# Mutations in an antibody Fv against a heavy metal transporter

A lone phenylalanine, on a strand lined with acidic residues, marked the site on the target, a heavy metal transporter from Anaerolineaceae. The site also took in neighboring helices and loops. All structures and outcomes here were computed, not measured by experiment.

Target sequence: METKTYSIPNIHCMHCIKRIQEAVLAIEGVDFAEADLVSLSLTVDFEAPASDQIIRQTLEGIGYPATV

Starting Fv: VH: QVQLQESGPGLVKPSETLSLTCTVSGGSINDYKYGWGWIRQPPGKGLEWIGSINHSGRTAYNPSLKSRVTISVDTSKNQFSLKMNSMTAADTAVYYCARGKGPRLRSGIYFPVTQLGYWGQGTLVTVSS VL: QSALTQPPSVSGAPGQRVAISCTGSSADSGDIGLVHWYQQLPRTAPKLLIYGDFNRHSGVPDRFSGSQSGTSASLVITGLQPEDEADYFCQSWDDSLDALVFGTGTKVTVL

Here is the predicted structure of the unmutated complex.
């Protein structure tokens, strides 16, 4: 089990939060995902087959890319 | 890998109750990340969701079927079951069980189950008129 | 109500590109939600193909791709192969019904 926090500058409303959380929670191996409107961040708990690469690709695909 | 297998009668008389069981192997029905669903498909037709149950026993049902459907789980046997009352010829279909994944947050575990990643092979149930 | 509408059939020659649309009912909302896609080969159970609008399930070739525009989703098959001849279903969760909803289904024929 690995925990990562992603900075997502395009977060600006609760609809963004819902979209991000639903998409990331759908990833096989993701146990928990919660985005925060104040810090513009997403915290994810995950294990294989999920990975940092898959999470970042998912975020990019929905228009909410994470920074480095 | 998780595997699911439907079991139960292939023939049901009109007005009687269908009882099906899905046996889960290669995974635990008690896993909080997943839920367990029943789906049916009349021959040559589309897919219709019947209902789902999670590890805690919480259910969700197709509103059009809700009055006659009960889904339950038996954690000791690693199984979940479907009962459907008042069967008619329109209920003739292939019945599938499936494991699904759904959204969860730290503030709580959500039902419903949305993503159906693993399916049983299906069992045909014929309702003879 | 709350149906996900798909074309009944699409066809293409081997190597071609086909696209399958999945459109939500306008009666309840414009937002279709997160969409999953299933392939059903003849006389077999459905298999998850695409989840979360565009993620390929394990073992799915990259010639399958998905996308979503808010009110509609699309499954695209490039490099169409004879083994792709199957029924394809989209699926989402309808918040207003509290129900899992499948699309009407699309038969893909390889010419």
């Amino acid at each position: 089990m690995e925990t990562k926090t992603y900075s997502i500058p395009n977060i600006h409303c609760m609809h963004c939060i819902k979209r991000i959380q639903e998409a990331v929670l759908a990833i096989e191996g993701v146990d928990f995902a919660e985005a925060d409107l104040v810090s513009l961040s997403l915290t994810v708990d995950f294990e294989a087959p999920a990975s940092d690469q898959i999470i970042r690709q998912t975020l990019e695909g929905i228009g909410y890319p994470a920074t480095v | 890998q998780v595997q699911l297998q439907e079991s139960g009668p292939g023939l049901v008389k009109p007005s009687e109750t269908l009882s099906l069981t899905c046996t889960v192997s290669g995974g635990s029905i008690n896993d909080y990340k997943y839920g367990w669903g029943w789906i049916r498909q009349p021959p040559g037709k589309g897919l219709e969701w019947i209902g789902s149950i999670n590890h805690s026993g919480r259910t969700a049902y197709n509103p059009s079927l809700k009055s006659r459907v009960t889904i339950s789980v038996d954690t000791s046997k690693n199984q979940f079951s479907l009962k459907m009352n008042s069967m008619t010829a329109a209920d003739t279909a292939v019945y599938y069980c499936a494991r699904g994944k759904g959204p969860r947050l730290r503030s709580g575990i959500y039902f419903p189950v949305t993503q159906l990643g693993y399916w049983g092979q299906g069992t045909l149930v014929t309702v003879s008129s | 109500q709350s149906a996900l509408t798909q074309p009944p059939s699409v066809s293409g020659a081997p190597g071609q590109r086909v696209a399958i649309s999945c459109t939500g009912s306008s009666a309840d909302s414009g937002d279709i939600g997160l969409v999953h896609w299933y392939q059903q080969l003849p006389r077999t159970a459905p298999k998850l193909l695409i989840y979360g609008d565009f993620n390929r399930h394990s073992g799915v070739p990259d010639r399958f791709s998905g996308s979503q525009s808010g009110t509609s989703a699309s499954l695209v098959i490039t490099g169409l192969q004879p083994e792709d001849e199957a029924d394809y279903f989209c699926q989402s969760w309808d918040d207003s019904l509290d129900a899992l909803v499948f699309g009407t289904g699309t038969k893909v024929t390889v010419l």

Numbering is sequential along each chain. Antibody residues are labeled heavy or light, and each mutant was compared with the working design, the best one up to that point.

## The light chain at the target helices

Engineered into the starting design, the mutation of light Tyr51 to Asp greatly loosened predicted binding. This framework tyrosine had rested against target Ala26 and Ile27, whereas the mutant could not be placed on the target with confidence. Aspartate probably both uncovered a nonpolar patch and brought a negative charge near target Glu28. Tyrosine was retained.

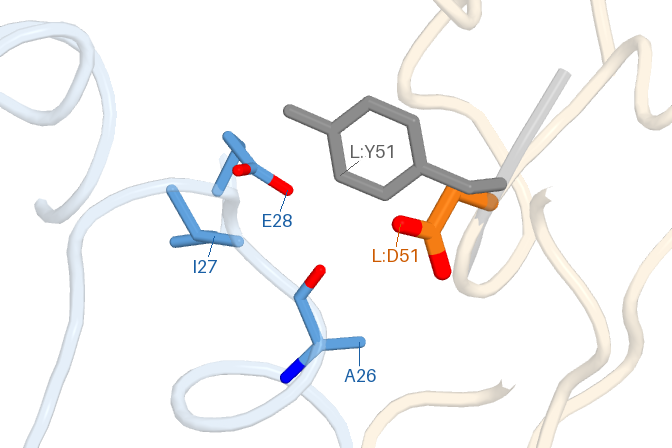
Light Tyr51 to Asp beside target Ala26, Ile27 and Glu28, with the old side chain in gray, the new one in orange and target residues in blue. Throughout, dashed lines are the polar contacts of just the one model drawn; the text counts only contacts that most of the models share.

According to the model, light Asn55 to His likely enhanced binding, and it entered the working design. Both side chains at this CDR-L2 position formed a hydrogen bond to target Thr58, and elsewhere heavy Arg99 lost its salt bridge with target Glu28. The contacts therefore did not explain the gain, although the ring may have fitted the helix surface better.

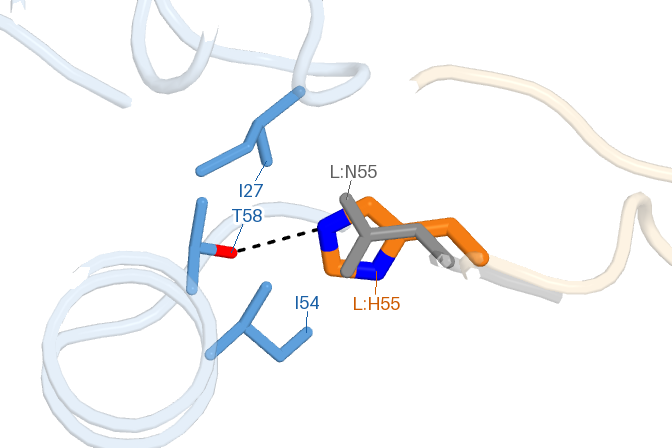
Light Asn55 to His beside target Ile27, Ile54 and Thr58.

## The base of CDR-H3 and the surrounding loops

Against the target, heavy Gln115 to Arg made for a worse predicted binder and was dropped. Arginine kept this CDR-H3 position's hydrogen bond to the backbone of target Ala26 and added a salt bridge with target Glu28. The cost of accommodating a longer, charged side chain may have outweighed the new pairing.

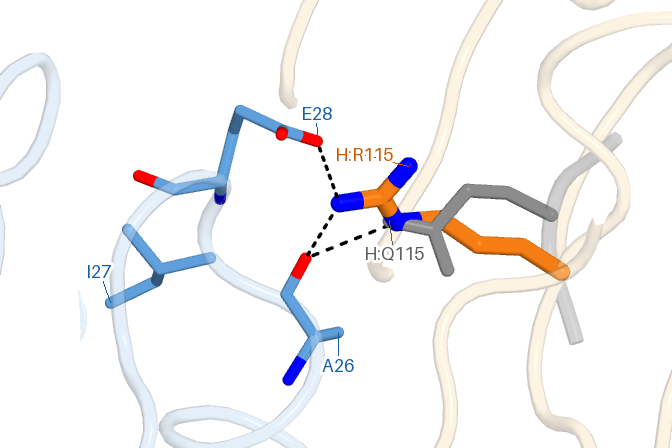
Heavy Gln115 to Arg beside target Ala26, Ile27 and Glu28.

Put simply, light Ile32 to Gly made the modeled antibody stick far less tightly. The isoleucine, in CDR-L1, had no consistent contact with the target, and glycine only grazed target Arg19. Direct contacts could not account for the loss, so the isoleucine, which was kept, may have supported the shape of its loop.

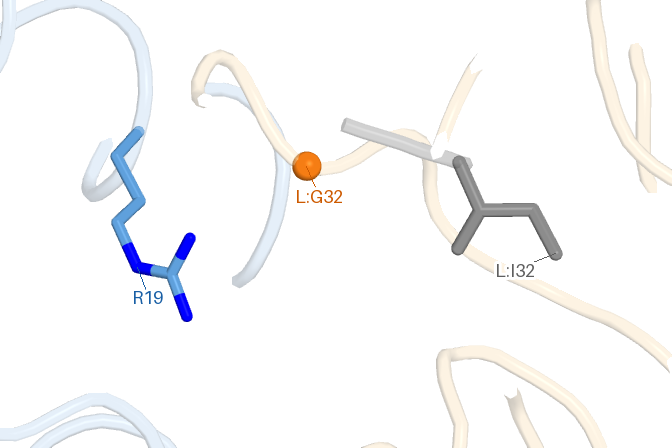
Light Ile32 to Gly near target Arg19, with the earlier antibody superimposed on the mutant's pose.

Light Phe54 to Lys appeared highly detrimental to computed binding and was rejected. The CDR-L2 ring had lain against target Thr58 and Gly61, but lysine scarcely reached that glycine, and neighboring light Asp53 lost its salt bridge with target Arg19. A glycine leaves a shallow space on a helix, which a flat, nonpolar ring probably covered better than a flexible, charged chain.

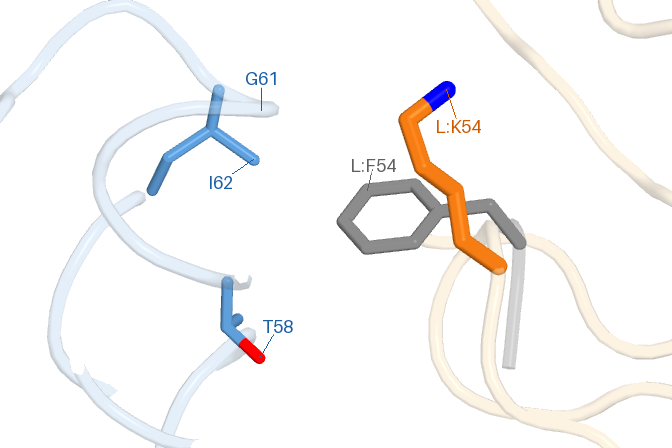
Light Phe54 to Lys beside target Thr58, Gly61 and Ile62.

Introduced together into the working design, heavy Lys33 to Arg, heavy Phe111 to Ile and heavy Gln115 to Arg loosened predicted binding. In CDR-H1, heavy Arg33 preserved the salt bridge with target Glu47 and also leaned on target Asp31. In CDR-H3, heavy Ile111 gave up the phenylalanine's packing against target Glu22, while heavy Arg115 again engaged target Ala26 and Glu28. That last mutation had been unfavorable alone and might explain the result, leaving the effects of the other two unresolved. None was kept.

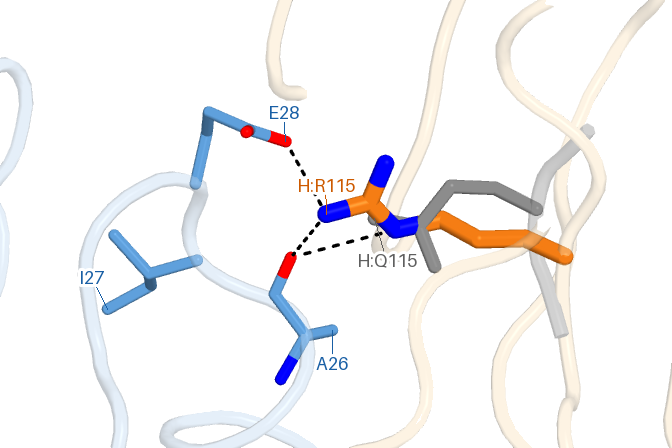
Heavy Gln115 to Arg in the triple mutant, beside target Ala26, Ile27 and Glu28.

## The middle of CDR-H3 and the CDR-L2 edge

By the model's account, heavy Arg104 to Leu likely had no effect on binding. The arginine only brushed target Leu25, Asp31, Phe32 and Ala33, and leucine brushed the same residues except the alanine. In this form of CDR-H3, the position seemed too loosely engaged for its charge to matter. Arginine stayed.

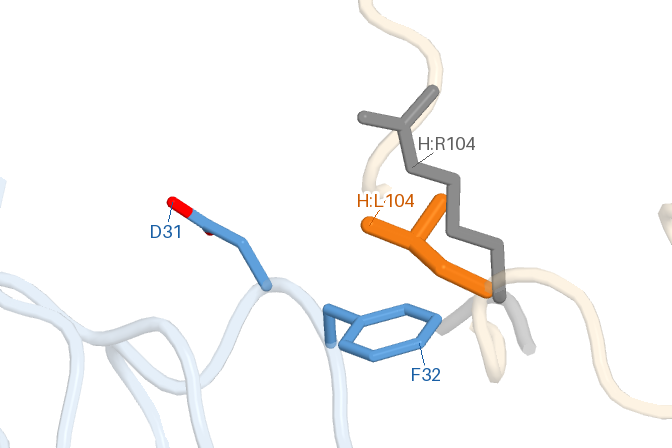
Heavy Arg104 to Leu beside target Asp31 and Phe32.

Light His55 to Gln made for a much worse predicted binder, and histidine remained. The hydrogen bond to target Thr58 persisted, and a like-charge approach between light Asp95 and target Glu22 even disappeared, so the contacts offered no explanation. Asparagine, histidine and glutamine all made this hydrogen bond, which suggested that side-chain shape set histidine apart.

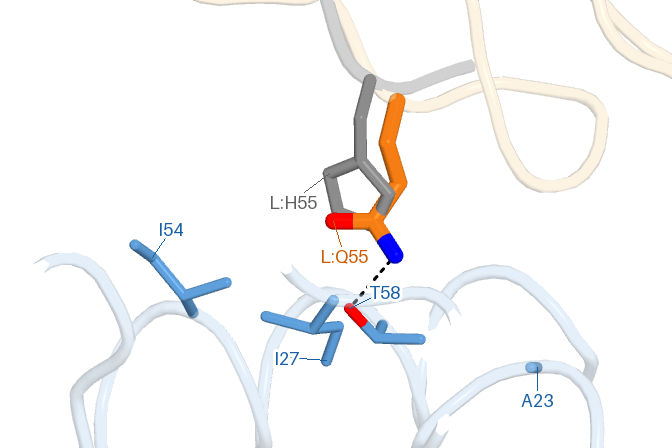
Light His55 to Gln beside target Ala23, Ile27, Ile54 and Thr58.

In plain terms, heavy Pro103 to Gly, heavy Val113 to Ile and light Ser29 to Ile together made the modeled antibody stick more tightly, and all were carried forward. Heavy Pro103 had pressed against target Leu25, whereas glycine only skimmed target Leu25 and Asp31. The other mutated positions, in CDR-H3 and CDR-L1, had no stable target contact before or after.

Next to the new glycine, heavy Arg104 gained a backbone-to-backbone hydrogen bond with target Asp31 and a salt bridge with target Asp45, while heavy Tyr32 lost its hydrogen bond to target Asp31. Removing the rigid proline may have let CDR-H3 align with the target strand, but no mutation in this set was tested alone.

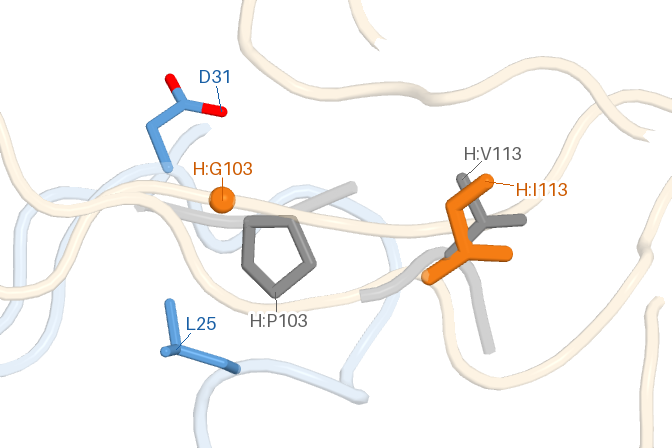
Heavy Pro103 to Gly and heavy Val113 to Ile, with target Leu25 and Asp31.

Heavy Gly103 to Lys appeared detrimental to predicted binding, so glycine was kept. Lysine traded faint contacts with target Leu25 and Asp31 for a faint one with target Glu22. Heavy Arg104 lost its backbone hydrogen bond to target Asp31, heavy Lys33 stopped packing on that aspartate, and heavy Lys101 stopped packing on target Ala26. Target Asp31 gained a hydrogen bond from heavy Tyr32 and a salt bridge from heavy Arg104, but these evidently did not compensate. The result was consistent with glycine permitting the backbone pairing.

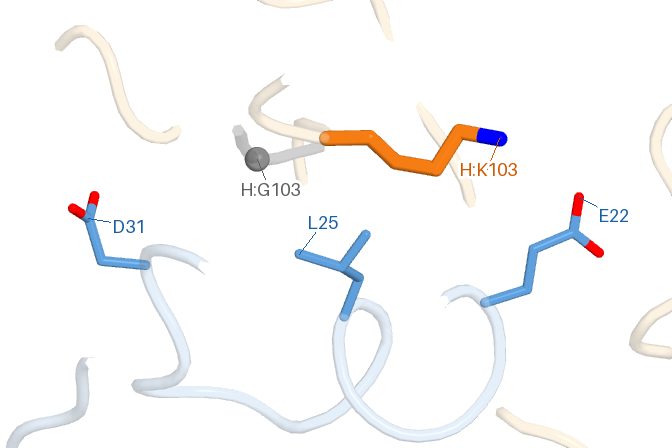
Heavy Gly103 to Lys beside target Glu22, Leu25 and Asp31.

Built into the working design, heavy Arg104 to Trp, light Tyr51 to Met and light Asp95 to Ser sharply loosened predicted binding and were discarded. Heavy Arg104 had paired with the backbone of target Asp31 and Ala33, rested on target Phe32 and formed a salt bridge with target Asp45. Light Tyr51 had covered target Ala26, and light Asp95, in CDR-L3, had paired with target Lys18 despite lying near target Glu22. The mutant gave no reliable pose, so the cause could not be assigned, although the earlier replacement of light Tyr51 had ended the same way.

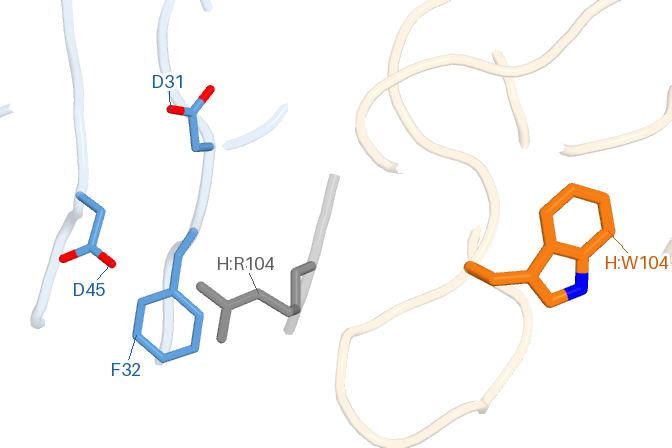
Heavy Arg104 to Trp beside target Asp31, Phe32 and Asp45, with the mutant superimposed on the working design's pose.

The model indicated that heavy Gly102 to Asn, heavy Gln115 to Asn and light His55 to Asn together likely diminished binding by a wide margin. Heavy Asn102, like the glycine, only grazed target Leu25. Heavy Asn115, a methylene shorter than glutamine, lost the hydrogen bond to the backbone of target Ala26. Light Asn55 still bonded to target Thr58 but reversed an earlier favorable mutation. Elsewhere, heavy Tyr32 regained its hydrogen bond to target Asp31, and light Asp31 lost one to target His15. Any of the mutations could have contributed, and none was adopted.

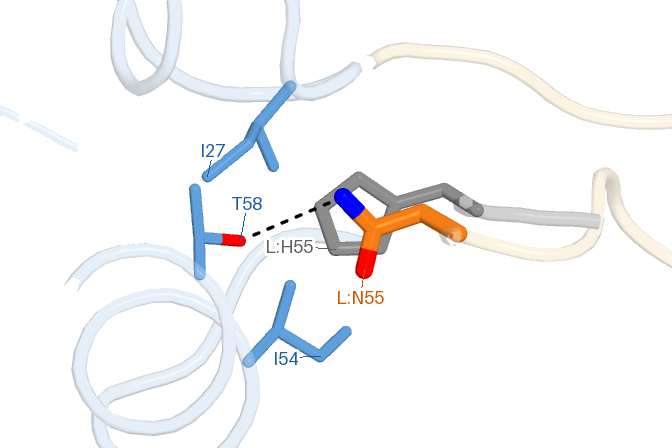
Light His55 to Asn in the triple mutant, beside target Ile27, Ile54 and Thr58.

## The heavy chain at the acidic strand

Against the target, heavy Tyr32 to Arg made for a better predicted binder and joined the working design. Arginine preserved this CDR-H1 position's packing against target Asp31 and added a salt bridge to it, a charge match that probably underlay the gain. Heavy Lys33 also settled against target Gly29 and Val30, and heavy Lys101 against target Leu25, although heavy Arg106 lost its packing and salt bridge with target Glu34.

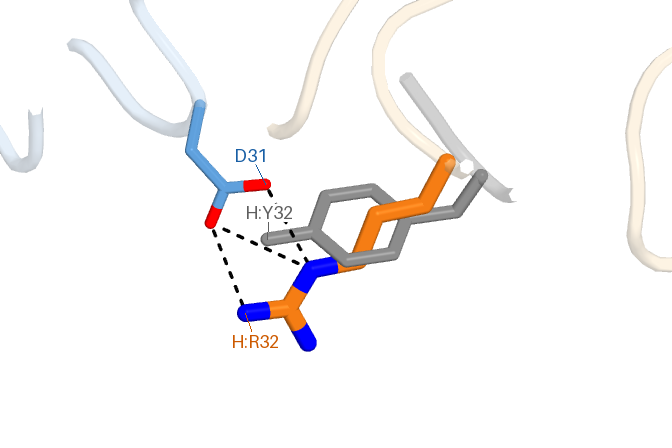
Heavy Tyr32 to Arg beside target Asp31.

Put simply, heavy Gly102 to Val made the antibody stick less tightly in the model, and it was not kept. The CDR-H3 glycine had lightly touched target Leu25 and Val30, and valine kept only the latter contact. Heavy Lys33 lost its packing on target Val30, as did heavy Lys101 on target Leu25. Salt bridges formed from heavy Arg104 to target Asp31 and from heavy Arg106 to target Glu34, but the branched side chain may have disturbed the loop's close fit.

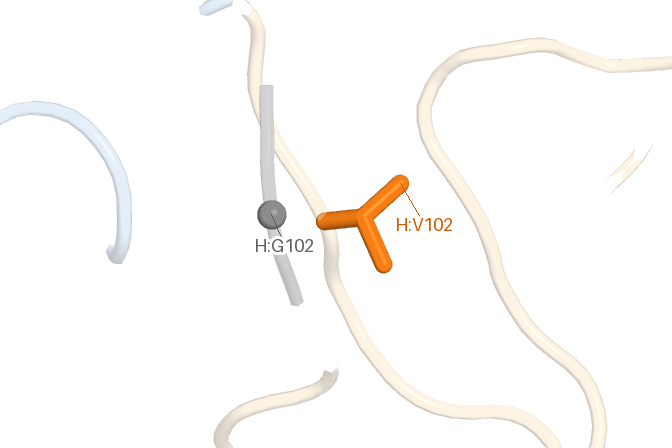
Heavy Gly102 to Val, with no target residue near enough to be drawn.

Heavy Gly102 to Met appeared detrimental to computed binding, and glycine again stayed. Methionine kept the marginal contacts with target Leu25 and Val30, while light Gln68 lost a hydrogen bond to target Arg19. The local contacts explained little. Since every mutant that replaced heavy Gly102 fared worse, the loop may have needed glycine's small size or backbone freedom.

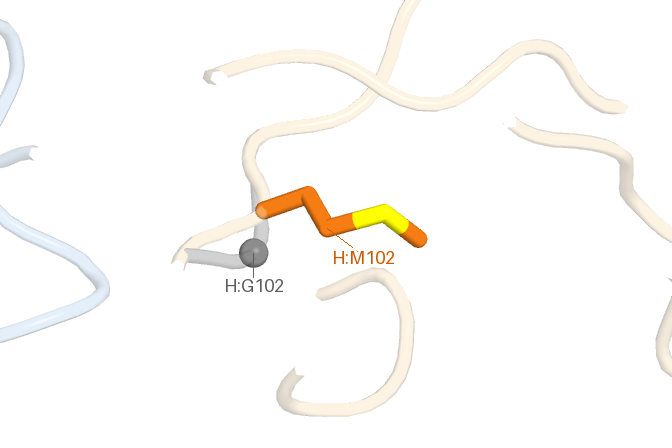
Heavy Gly102 to Met, with no target residue near enough to be drawn.

## The complete interface

The best design carried heavy Tyr32 to Arg, Pro103 to Gly and Val113 to Ile, together with light Ser29 to Ile and Asn55 to His. Its interface was modeled with confidence, and it was predicted to bind far better than the starting Fv.

Final Fv: VH: QVQLQESGPGLVKPSETLSLTCTVSGGSINDRKYGWGWIRQPPGKGLEWIGSINHSGRTAYNPSLKSRVTISVDTSKNQFSLKMNSMTAADTAVYYCARGKGGRLRSGIYFPITQLGYWGQGTLVTVSS VL: QSALTQPPSVSGAPGQRVAISCTGSSADIGDIGLVHWYQQLPRTAPKLLIYGDFHRHSGVPDRFSGSQSGTSASLVITGLQPEDEADYFCQSWDDSLDALVFGTGTKVTVL

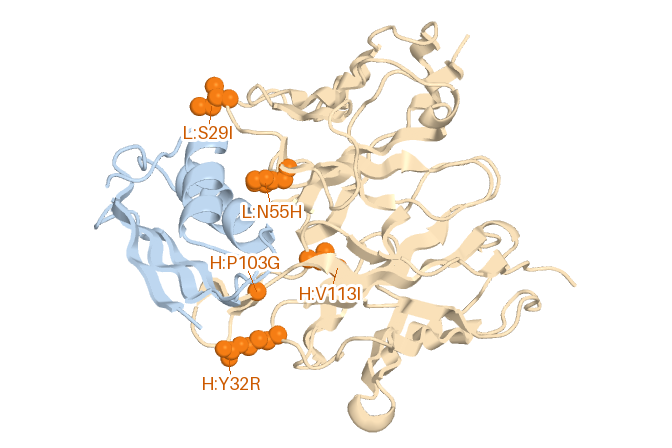
The final complex, with the target in pale blue, the antibody in pale orange and side chains that differ from the start as orange spheres.

Along the acidic strand and loops, the predictions favored positive side chains, with heavy Arg32 facing target Asp31, heavy Lys33 facing target Glu47, and heavy Lys101 bonding to the backbone of target Leu25 and Val30. Heavy Tyr34 supplied a hydrogen bond to target Glu28. Glycines were preferred at heavy 102 and 103, next to the backbone pairing of heavy Arg104 with target Asp31 and Ala33.

Over the helices, they favored aromatic rings at light 51 and 54 against target Ala26 and Gly61, histidine at light 55 beside target Thr58, and glutamine at heavy 115 reaching the backbone of target Ala26. Heavy Leu105, heavy Phe111 and light Leu34 provided nonpolar packing, while light Asp53 and Gln68 held target Arg19.

The predictions argued against charged replacements for light Tyr51 or Phe54, larger residues at heavy 102 or 103, and removing the side chain of light Ile32, despite its lack of steady target contact. An added salt bridge was not enough by itself, as heavy Arg115 showed, and the position of a positive charge appeared to matter more than the total.